User: Which surface of this Pseudomonadota transcriptional repressor does my 90-residue minibinder cover?

Target: MQLTANQQRVLDTLERAGGPLSAYALLDRLREQGFSAPTQVYRALERLAGQGLVHRLETLNAYVTCTHPNECRHGMTAFAICDNCGHIDEFVDIDLGRCLGHWMKNNAFSMRDSTIELRGRCANCASQPQAAAS

Starting binder: SSKAEEEAEIKAELAEGPSMSPAERLRNFKILLEEAKELRSYDALFYGMENFMPPSLRSMAYRMIMEALREHDEDDDDEEEEEEEEEEEQ

Here is the predicted structure of the unmutated complex.
């Protein structure tokens, strides 16, 4: 795998953040390292996403590194996003892929791209005590 | 410099968008996208998308810009301004 210097800088910056960053949050951090234009960041992100190294999260308008690099190319990837703490679980599920594939065949739908994002509360946040009226 | 002036006008028009309905903002964005295609420069659109558009419109705008970039990809005469510096460090 061969990355340009700018692609590597974007990937490294995203990995060090340990969480999602928008393209402009990336640009801000990379501007201190000599980046000058937002298009450079978006092009790098598109290339990294095409190689399966990062994912764009539509609901957050942000990017994360791929936590399952060997599996990101084999199936349908989904993300569970906690609205309380911001934790993101990336997972690949074969049964989900089969279910959607069945629907697409039955409807002659030719998919070019997909994003599966779940919003809710993670197990830790859902188990946190809250004052209950009952 | 007409290119820089046109980019500034694109930014200014997108900054006026919050007073428009969502449908008007999208129609205006499509017009500005055609201007950006002629300029072969999308920086002003990315700026306006990020700073002046709500989440739902931003998602649609993003897809439009990336499609236009893909059409210019690999054979764009202007890519030398951005890619030469990256490749020379390798």
């Amino acid at each position: 795998m061969q990355l340009t210097a700018n692609q590597q800088r974007v990937l490294d910056t995203l990995e060090r953040a340990g969480g999602p960053l928008s393209a402009y949050a990336l640009l801000d951090r990379l501007r201190e390292q000599g980046f000058s234009a937002p298009t450079q960041v978006y092009r790098a992100l598109e290339r990294l996403a095409g190689q399966g190294l990062v994912h764009r999260l539509e609901t957050l308008n942000a990017y994360v590194t791929c936590t399952h690099p060997n599996e990101c190319r084999h199936g349908m990837t989904a993300f569970a996003i906690c609205d309380n703490c911001g934790h993101i679980d990336e997972f690949v599920d074969i049964d989900l892929g089969r279910c959607l594939g069945h629907w697409m065949k039955n409807n002659a739908f030719s998919m070019r791209d997909s994003t599966i994002e779940l919003r809710g509360r993670c197990a830790n946040c859902a188990s946190q005590p809250q004052a209950a009226a009952s | 410099s007409s290119k820089a002036e046109e980019e500034a006008e694109i930014k200014a028009e997108l900054a006026e968008g919050p007073s428009m309905s969502p449908a008007e903002r999208l129609r205006n964005f499509k017009i500005l996208l055609e201007e950006a295609k002629e300029l072969r420069s999308y920086d002003a659109l990315f700026y306006g998308m990020e700073n002046f558009m709500p989440p739902s419109l931003r998602s649609m705008a993003y897809r439009m810009i990336m499609e236009a970039l893909r059409e210019h990809d690999e054979d764009d005469d202007d890519e030398e301004e951005e890619e030469e510096e990256e490749e020379e460090e390798q």

Advisor: It covers a mostly helical face around target T39, Y42, R43, E46 and R47, along with nearby Y24 and the strand residues R56, N61 and Y63. Binder helices 3 and 4 lie against it. Every structure and effect described here comes from computational prediction, with nothing measured.

User: I'm considering ordering the F46Y, D73Q, E74Y mutant. Does it bind better or worse than the starting design?

Advisor: Binder F46 rests on target T39 and Y42, D73 forms a salt bridge with target R47, and E74 has no stable contact. Predicted binding is far worse, with no reliable placement on the target. An added hydroxyl at 46 or the lost charge at 73 could be responsible. The starting design remains the parent, the best so far.

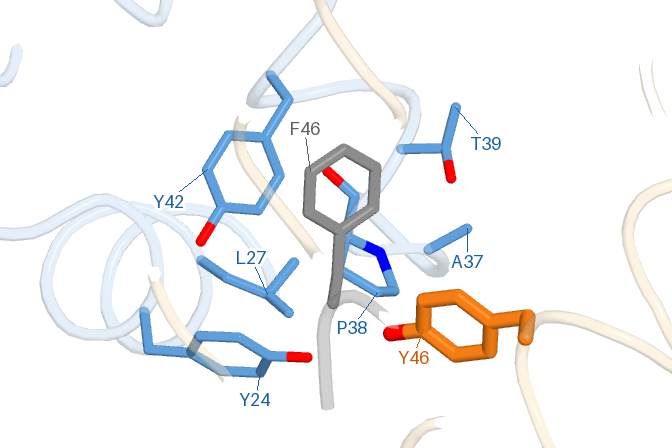
F46Y overlaid on the parent's pose near target P38, T39 and Y42, with the old side chain gray, the new one orange and target residues blue. Only one of the repeated predictions is pictured each time, with dashes for its possible hydrogen bonds; some don't hold up in repeat predictions, and the text doesn't count them.

User: Does F46A with M66V and Q90M help or hurt?

Advisor: Binder F46 and M66 both touch target Y42, with M66 also reaching target E46; binder Q90 has no steady partner. The prediction is that it hurts, leaving the binding position uncertain. Smaller side chains probably cover the target's tyrosine poorly.

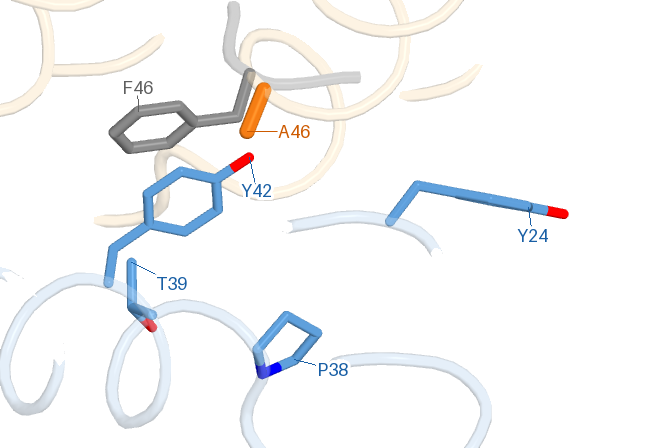
F46A beside target Y24, P38, T39 and Y42.

User: Would one expect S59W, L69W and E82N to weaken binding?

Advisor: Binder S59 hydrogen-bonds to target E58, L69 leans on target R43, and E82 makes no lasting contact. Yes, weaker binding is expected. No clear arrangement emerges, perhaps because tryptophan is too bulky at one or both interface sites.

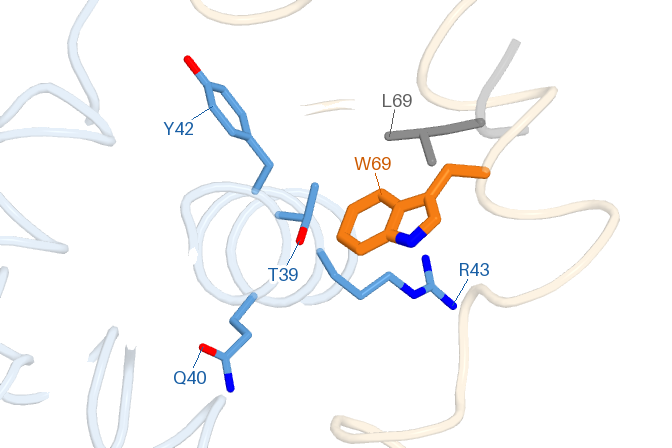
L69W with target T39, Q40, Y42 and R43.

User: Predict the consequence of D43T, Y47I and E89W for target engagement.

Advisor: Binder D43 touches target P38 and hydrogen-bonds to the backbone and side chain of target T39. Binder Y47 has a backbone hydrogen bond with target Y24, while binder E89 has no regular partner. Engagement is predicted to weaken, and the pose is unresolved. Threonine may be a poor replacement for aspartate's hydrogen-bonding carboxylate.

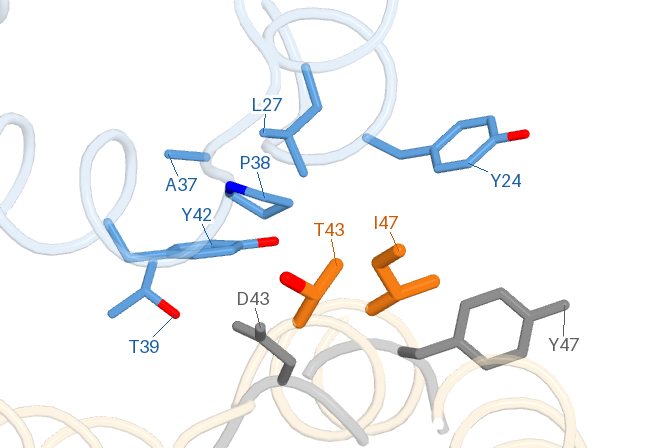
D43T and Y47I near target Y24, P38 and T39.

User: Is Y47L, E50L, E89Q a better or worse mutant to order than the parent?

Advisor: Alongside Y47 and the unengaged E89, this changes binder E50, which lies against target Y24 and hydrogen-bonds to target Y42 and N61. Far worse; predicted binding drops sharply and no dependable complex forms. Leucine's side chain cannot make those hydrogen bonds, a plausible cause, though Y47L may contribute.

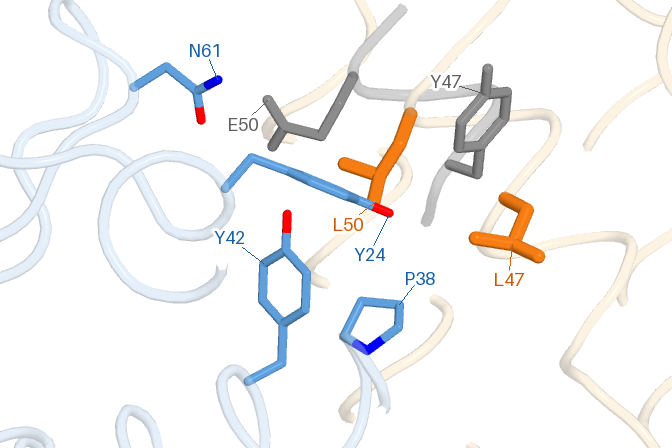
E50L and Y47L overlaid on the parent's pose by target Y24, Y42 and N61.

User: Do F46V, M49Y and Y62M help or hurt?

Advisor: Binder F46 and Y62 press against target Y42, which binder M49 only grazes. Y62 also contacts target R56 and hydrogen-bonds to target Y63. They hurt predicted binding. The new contacts are uncertain, but reshaping so much around target Y42 may spoil the fit.

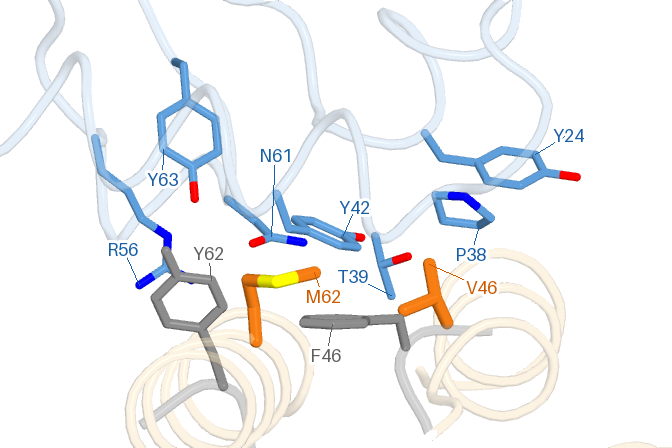
Y62M and F46V among target T39, Y42, R56 and Y63.

User: Should I anticipate weaker binding from M49I, E50D and R70K?

Advisor: Binder M49 and R70 lightly brush target Y42 and E46, respectively, and binder E50 bonds to target Y42 and N61. Yes, weaker binding is predicted, without a trustworthy pose. Every charge is preserved, which suggests that side-chain length and shape matter too.

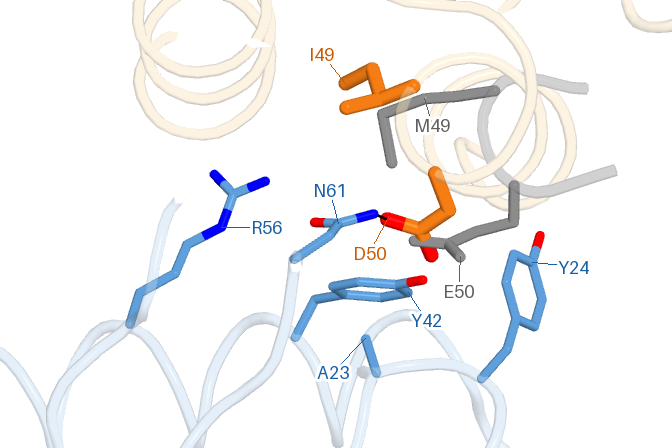
E50D and M49I near target Y24, Y42 and N61.

User: What do you predict for engagement with D75E, E83I and E89Q?

Advisor: None of these binder residues, in helices 4 and 5, holds a steady target contact. Predicted engagement is stronger. The replacements make no steady contact either, although binder F46 now also reaches target P38. The contacts do not explain how the substitutions help. This mutant becomes the parent.

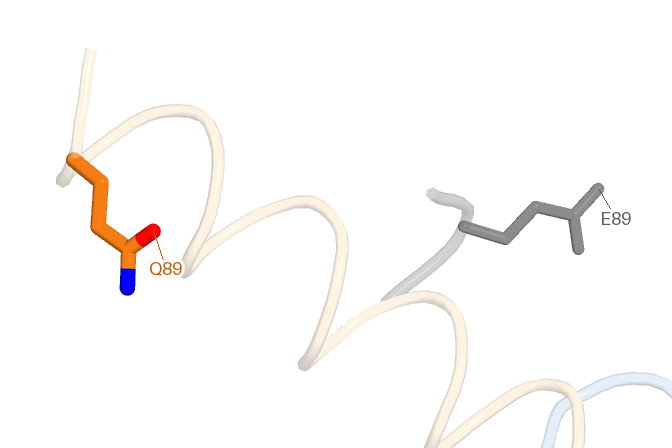
E89Q, with the old binder overlaid on the new pose and no target residue close enough to draw.

User: If I order M49R, Y62L and E67Q on this parent, is binding better or worse?

Advisor: Binder M49 now rests on target Y42. Binder Y62 contacts target Y42 and R56 and hydrogen-bonds to target E46 and Y63; binder E67 has no fixed partner. Computed binding is far worse, with no settled placement. Arginine against the target's tyrosine or the loss of hydrogen bonds could matter, but this mutant cannot distinguish them.

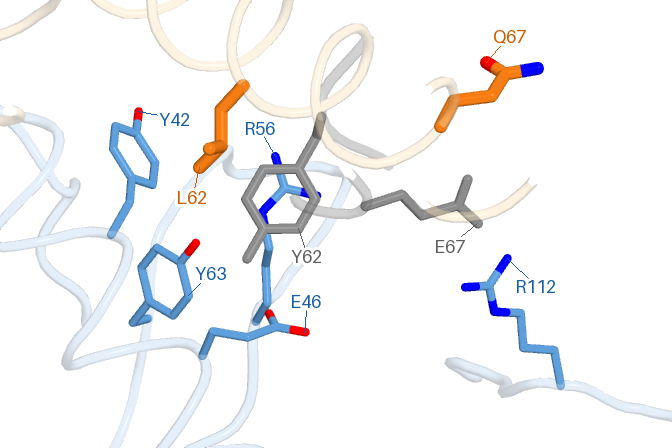
Y62L and E67Q overlaid on the parent's pose near target Y42, E46, R56 and Y63.

User: And Y62L with D77G and E88Q: help or hurt?

Advisor: The same binder tyrosine goes, along with loop residue D77 and helix 5 residue E88, neither steadily touching the target. It helps in the prediction, and all three are carried forward. The binder shifts, with L62 still against target Y42 and R56 but lacking the hydrogen bonds. Binder R63 now meets target R112 despite their like charges. The source of the gain is unclear, but the tyrosine appears dispensable, pointing to M49R or E67Q in the previous mutant's drop.

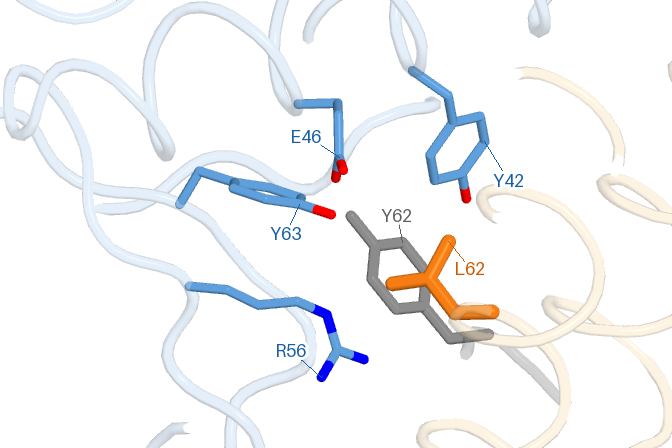
Y62L beside target Y42, E46, R56 and Y63.

User: Would you expect F46N, E50V, D73Y to bind less well than this parent?

Advisor: Binder F46 covers target P38, T39 and Y42, binder E50 retains its hydrogen bonds, and binder D73 now pairs with target R43. Yes, much weaker binding is expected, and the complex is poorly defined. Hydrophobic packing, hydrogen bonding and charge pairing probably suffer together.

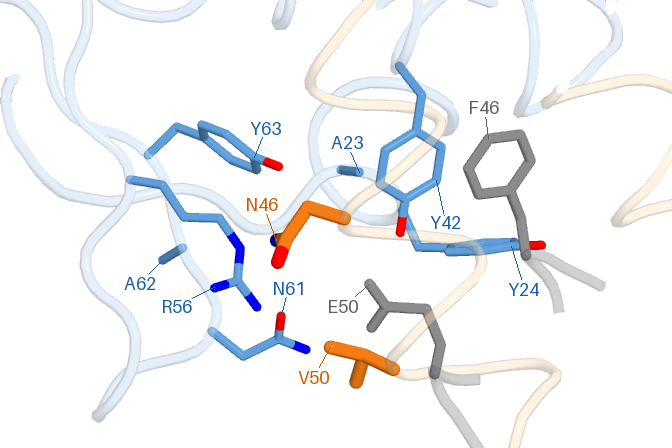
E50V and F46N overlaid on the parent's pose near target Y24, Y42 and N61.

User: Predict how Y47V, M49R and E50Y affect engagement.

Advisor: In binder helix 3, Y47 meets target Y24, M49 meets target Y42, and E50 touches both plus target N61. Predicted engagement is far weaker, with no convincing pose. Removing the carboxylate and adding a positive neighbor may be incompatible with this tyrosine-lined patch.

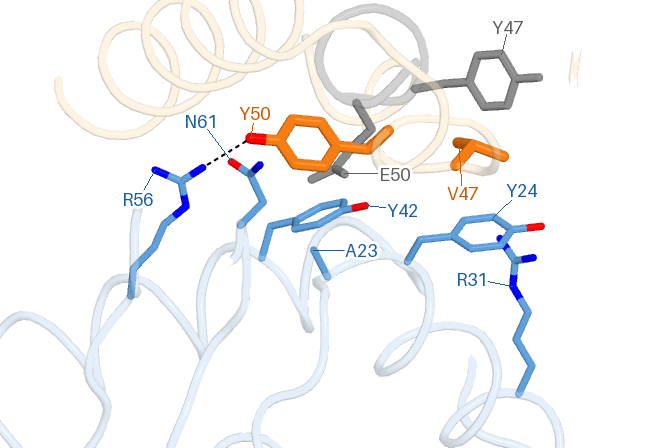
E50Y and Y47V with target Y24, Y42 and N61.

User: I'm weighing an order for binder substitutions Y42F, Y47W and E50M. Better or worse?

Advisor: The binder's own Y42 just skims target T39, while its Y47 and E50 engage target Y24, with E50 also bonding to target Y42 and N61. Far worse; modelled binding falls steeply and the placement is unreliable. Methionine has roughly glutamate's length without its carboxylate, so reach alone may be insufficient, although the aromatic substitutions could share the blame.

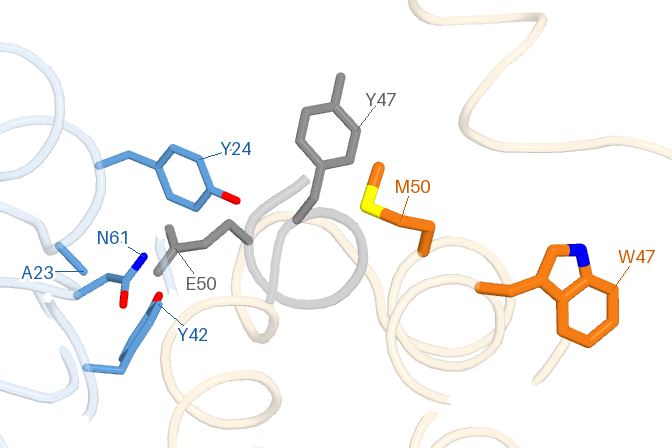
Y47W and E50M overlaid on the parent's pose beside target Y24, Y42 and N61.

User: Does the E35R, L62K, H72Q combination help or hurt?

Advisor: Binder L62 sits against target Y42 and R56; binder E35 and H72 lack consistent contacts. It is predicted to hurt. K62 still touches target Y42 but brings positive charge near target R56, so repulsion is a likely contributor. Binder R63 also loses its contact with target R112 and a salt bridge to target D113. Binder Q72 grazes target R43, and binder R35 stays unengaged.

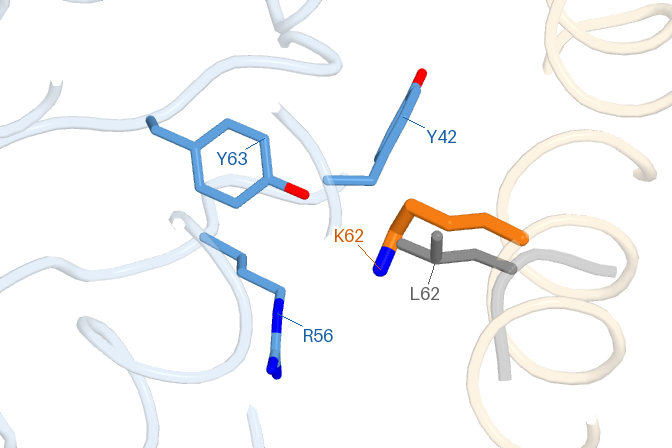
L62K near target Y42, R56 and Y63.

User: Would one anticipate poorer binding with F46Y, R58L and L69E?

Advisor: Binder F46 lies over target P38, T39 and Y42, R58 touches target N61, and L69 contacts target T39 and R43. Yes, far poorer binding is predicted, and the new contacts cannot be assigned. Both mutants carrying F46Y fare badly, hinting that its hydroxyl fits poorly, but neither isolates it.

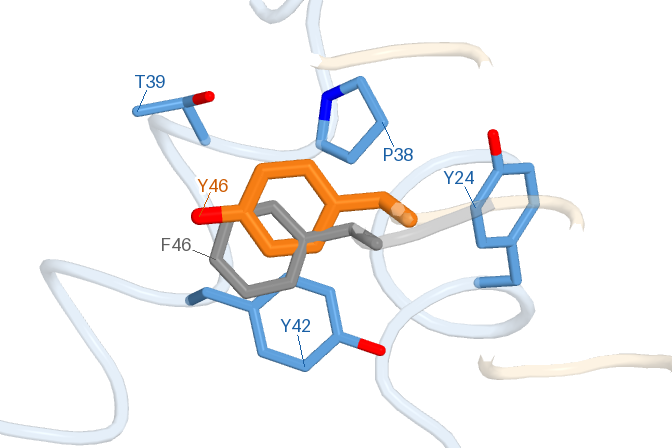
F46Y among target Y24, P38, T39 and Y42.

User: What is the likely effect of E38R, E50D and L69V on engagement?

Advisor: Binder E38 has no steady partner, E50 engages target Y24, Y42 and N61, and L69 rests on target T39 and R43. Weaker engagement is predicted. D50 and V69 keep those partners, but the pose shifts and binder R63 no longer lies against target R112. Shorter side chains may preserve the contacts at the cost of overall fit.

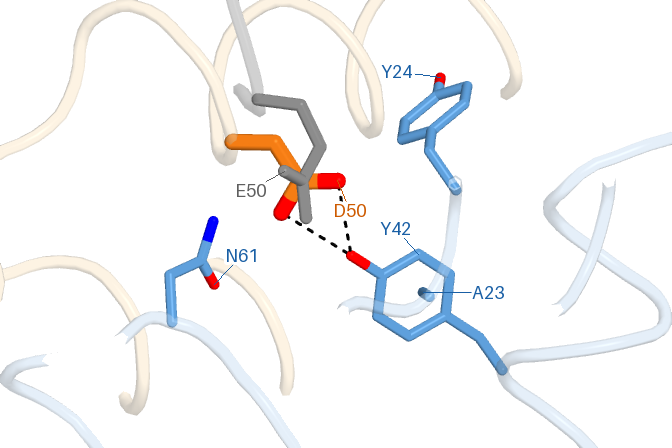
E50D beside target A23, Y24, Y42 and N61.

User: Would ordering K11I, D78L, E80D get me better or worse binding?

Advisor: These binder residues lie in helix 1, a loop and helix 5, respectively, all without stable target contacts. Better; predicted binding improves, and this mutant becomes the parent. D80 hydrogen-bonds to target Q7 and settles against target R47 in a salt bridge. Binder E84 gains hydrogen bonds to target T4 and the backbone of target N6. Since binder I11 and L78 remain unengaged, the wider helix 5 interface is the likeliest explanation, though either could help indirectly.

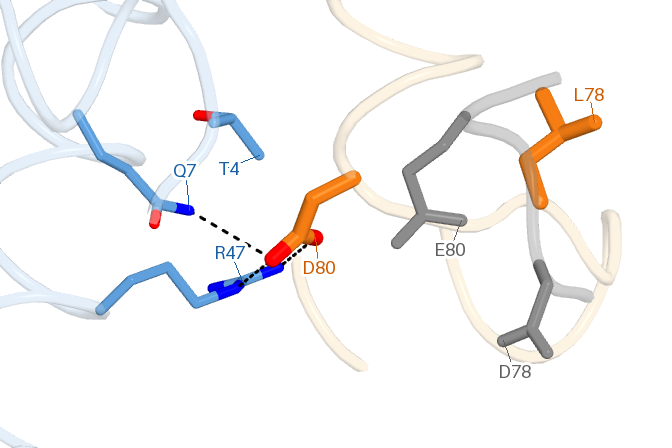
E80D and D78L, with the old binder overlaid on the new pose, near target T4, Q7 and R47.

User: Do F46W, L62F and I83W help or hurt?

Advisor: Binder F46 covers target P38, T39 and Y42, L62 meets target Y42 and R56, and I83 now touches target R43. They hurt predicted binding greatly. W46 keeps its partners and adds a hydrogen bond to target T39, F62 additionally reaches target E46, and W83 lies on target Q40. However, binder D43 loses its hydrogen bonds to target T39, and binder S59 loses its bond to target R56. The larger rings may push neighboring polar groups out of position.

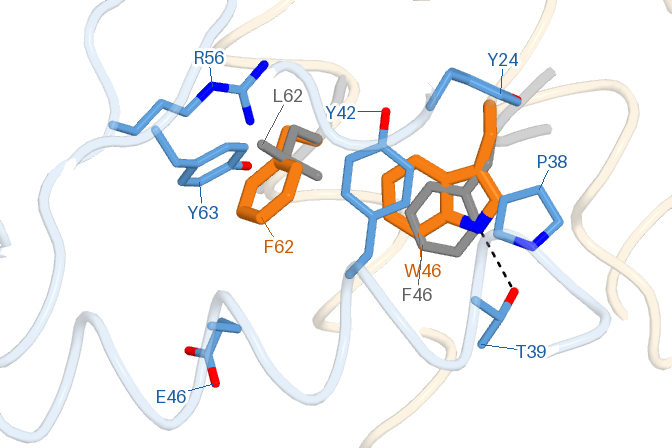
F46W and L62F among target P38, T39, Y42, E46 and R56.

User: Which design is best overall?

Advisor: It is the current parent, carrying K11I, Y62L, D75E, D77G, D78L, E80D, E83I, E88Q and E89Q. Its predicted binding is far better than the starting design's, and its interface is modelled with confidence.

Final binder: SSKAEEEAEIIAELAEGPSMSPAERLRNFKILLEEAKELRSYDALFYGMENFMPPSLRSMALRMIMEALREHDEEDGLEDEEIEEEEQQQ

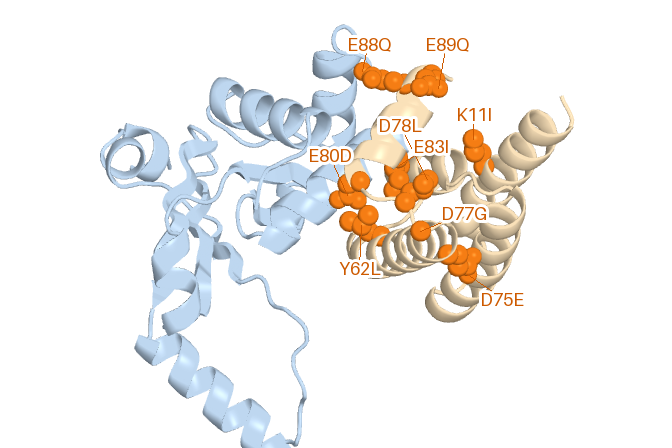
The whole final complex, with the target pale blue, the binder pale orange and side chains that differ from the start as orange spheres.

User: What does this target want from a binder?

Advisor: The predictions favor a snug hydrophobic cover over target Y42, built from binder F46, M49, L62 and M66, with binder L69 against target T39 and R43. Around it they favor well-placed polar groups: binder D43 for target T39, E50 for target Y42 and N61, and S59 for target R56 and E58, plus Y47's backbone hydrogen bond with target Y24.

Farther along, they favor complementary charges, with binder D73, D80 and E87 facing target R43 and R47, and binder R70 facing target E46. Binder D80 and E84 extend the interface to target T4, N6 and Q7.

Because the substitutions come in groups, preferences at single positions are inferences. With that caution, the predictions favor keeping phenylalanine at binder position 46, glutamate at 50 and leucine at 69, while avoiding positive charge at 49 or 62 and several larger aromatic rings at once.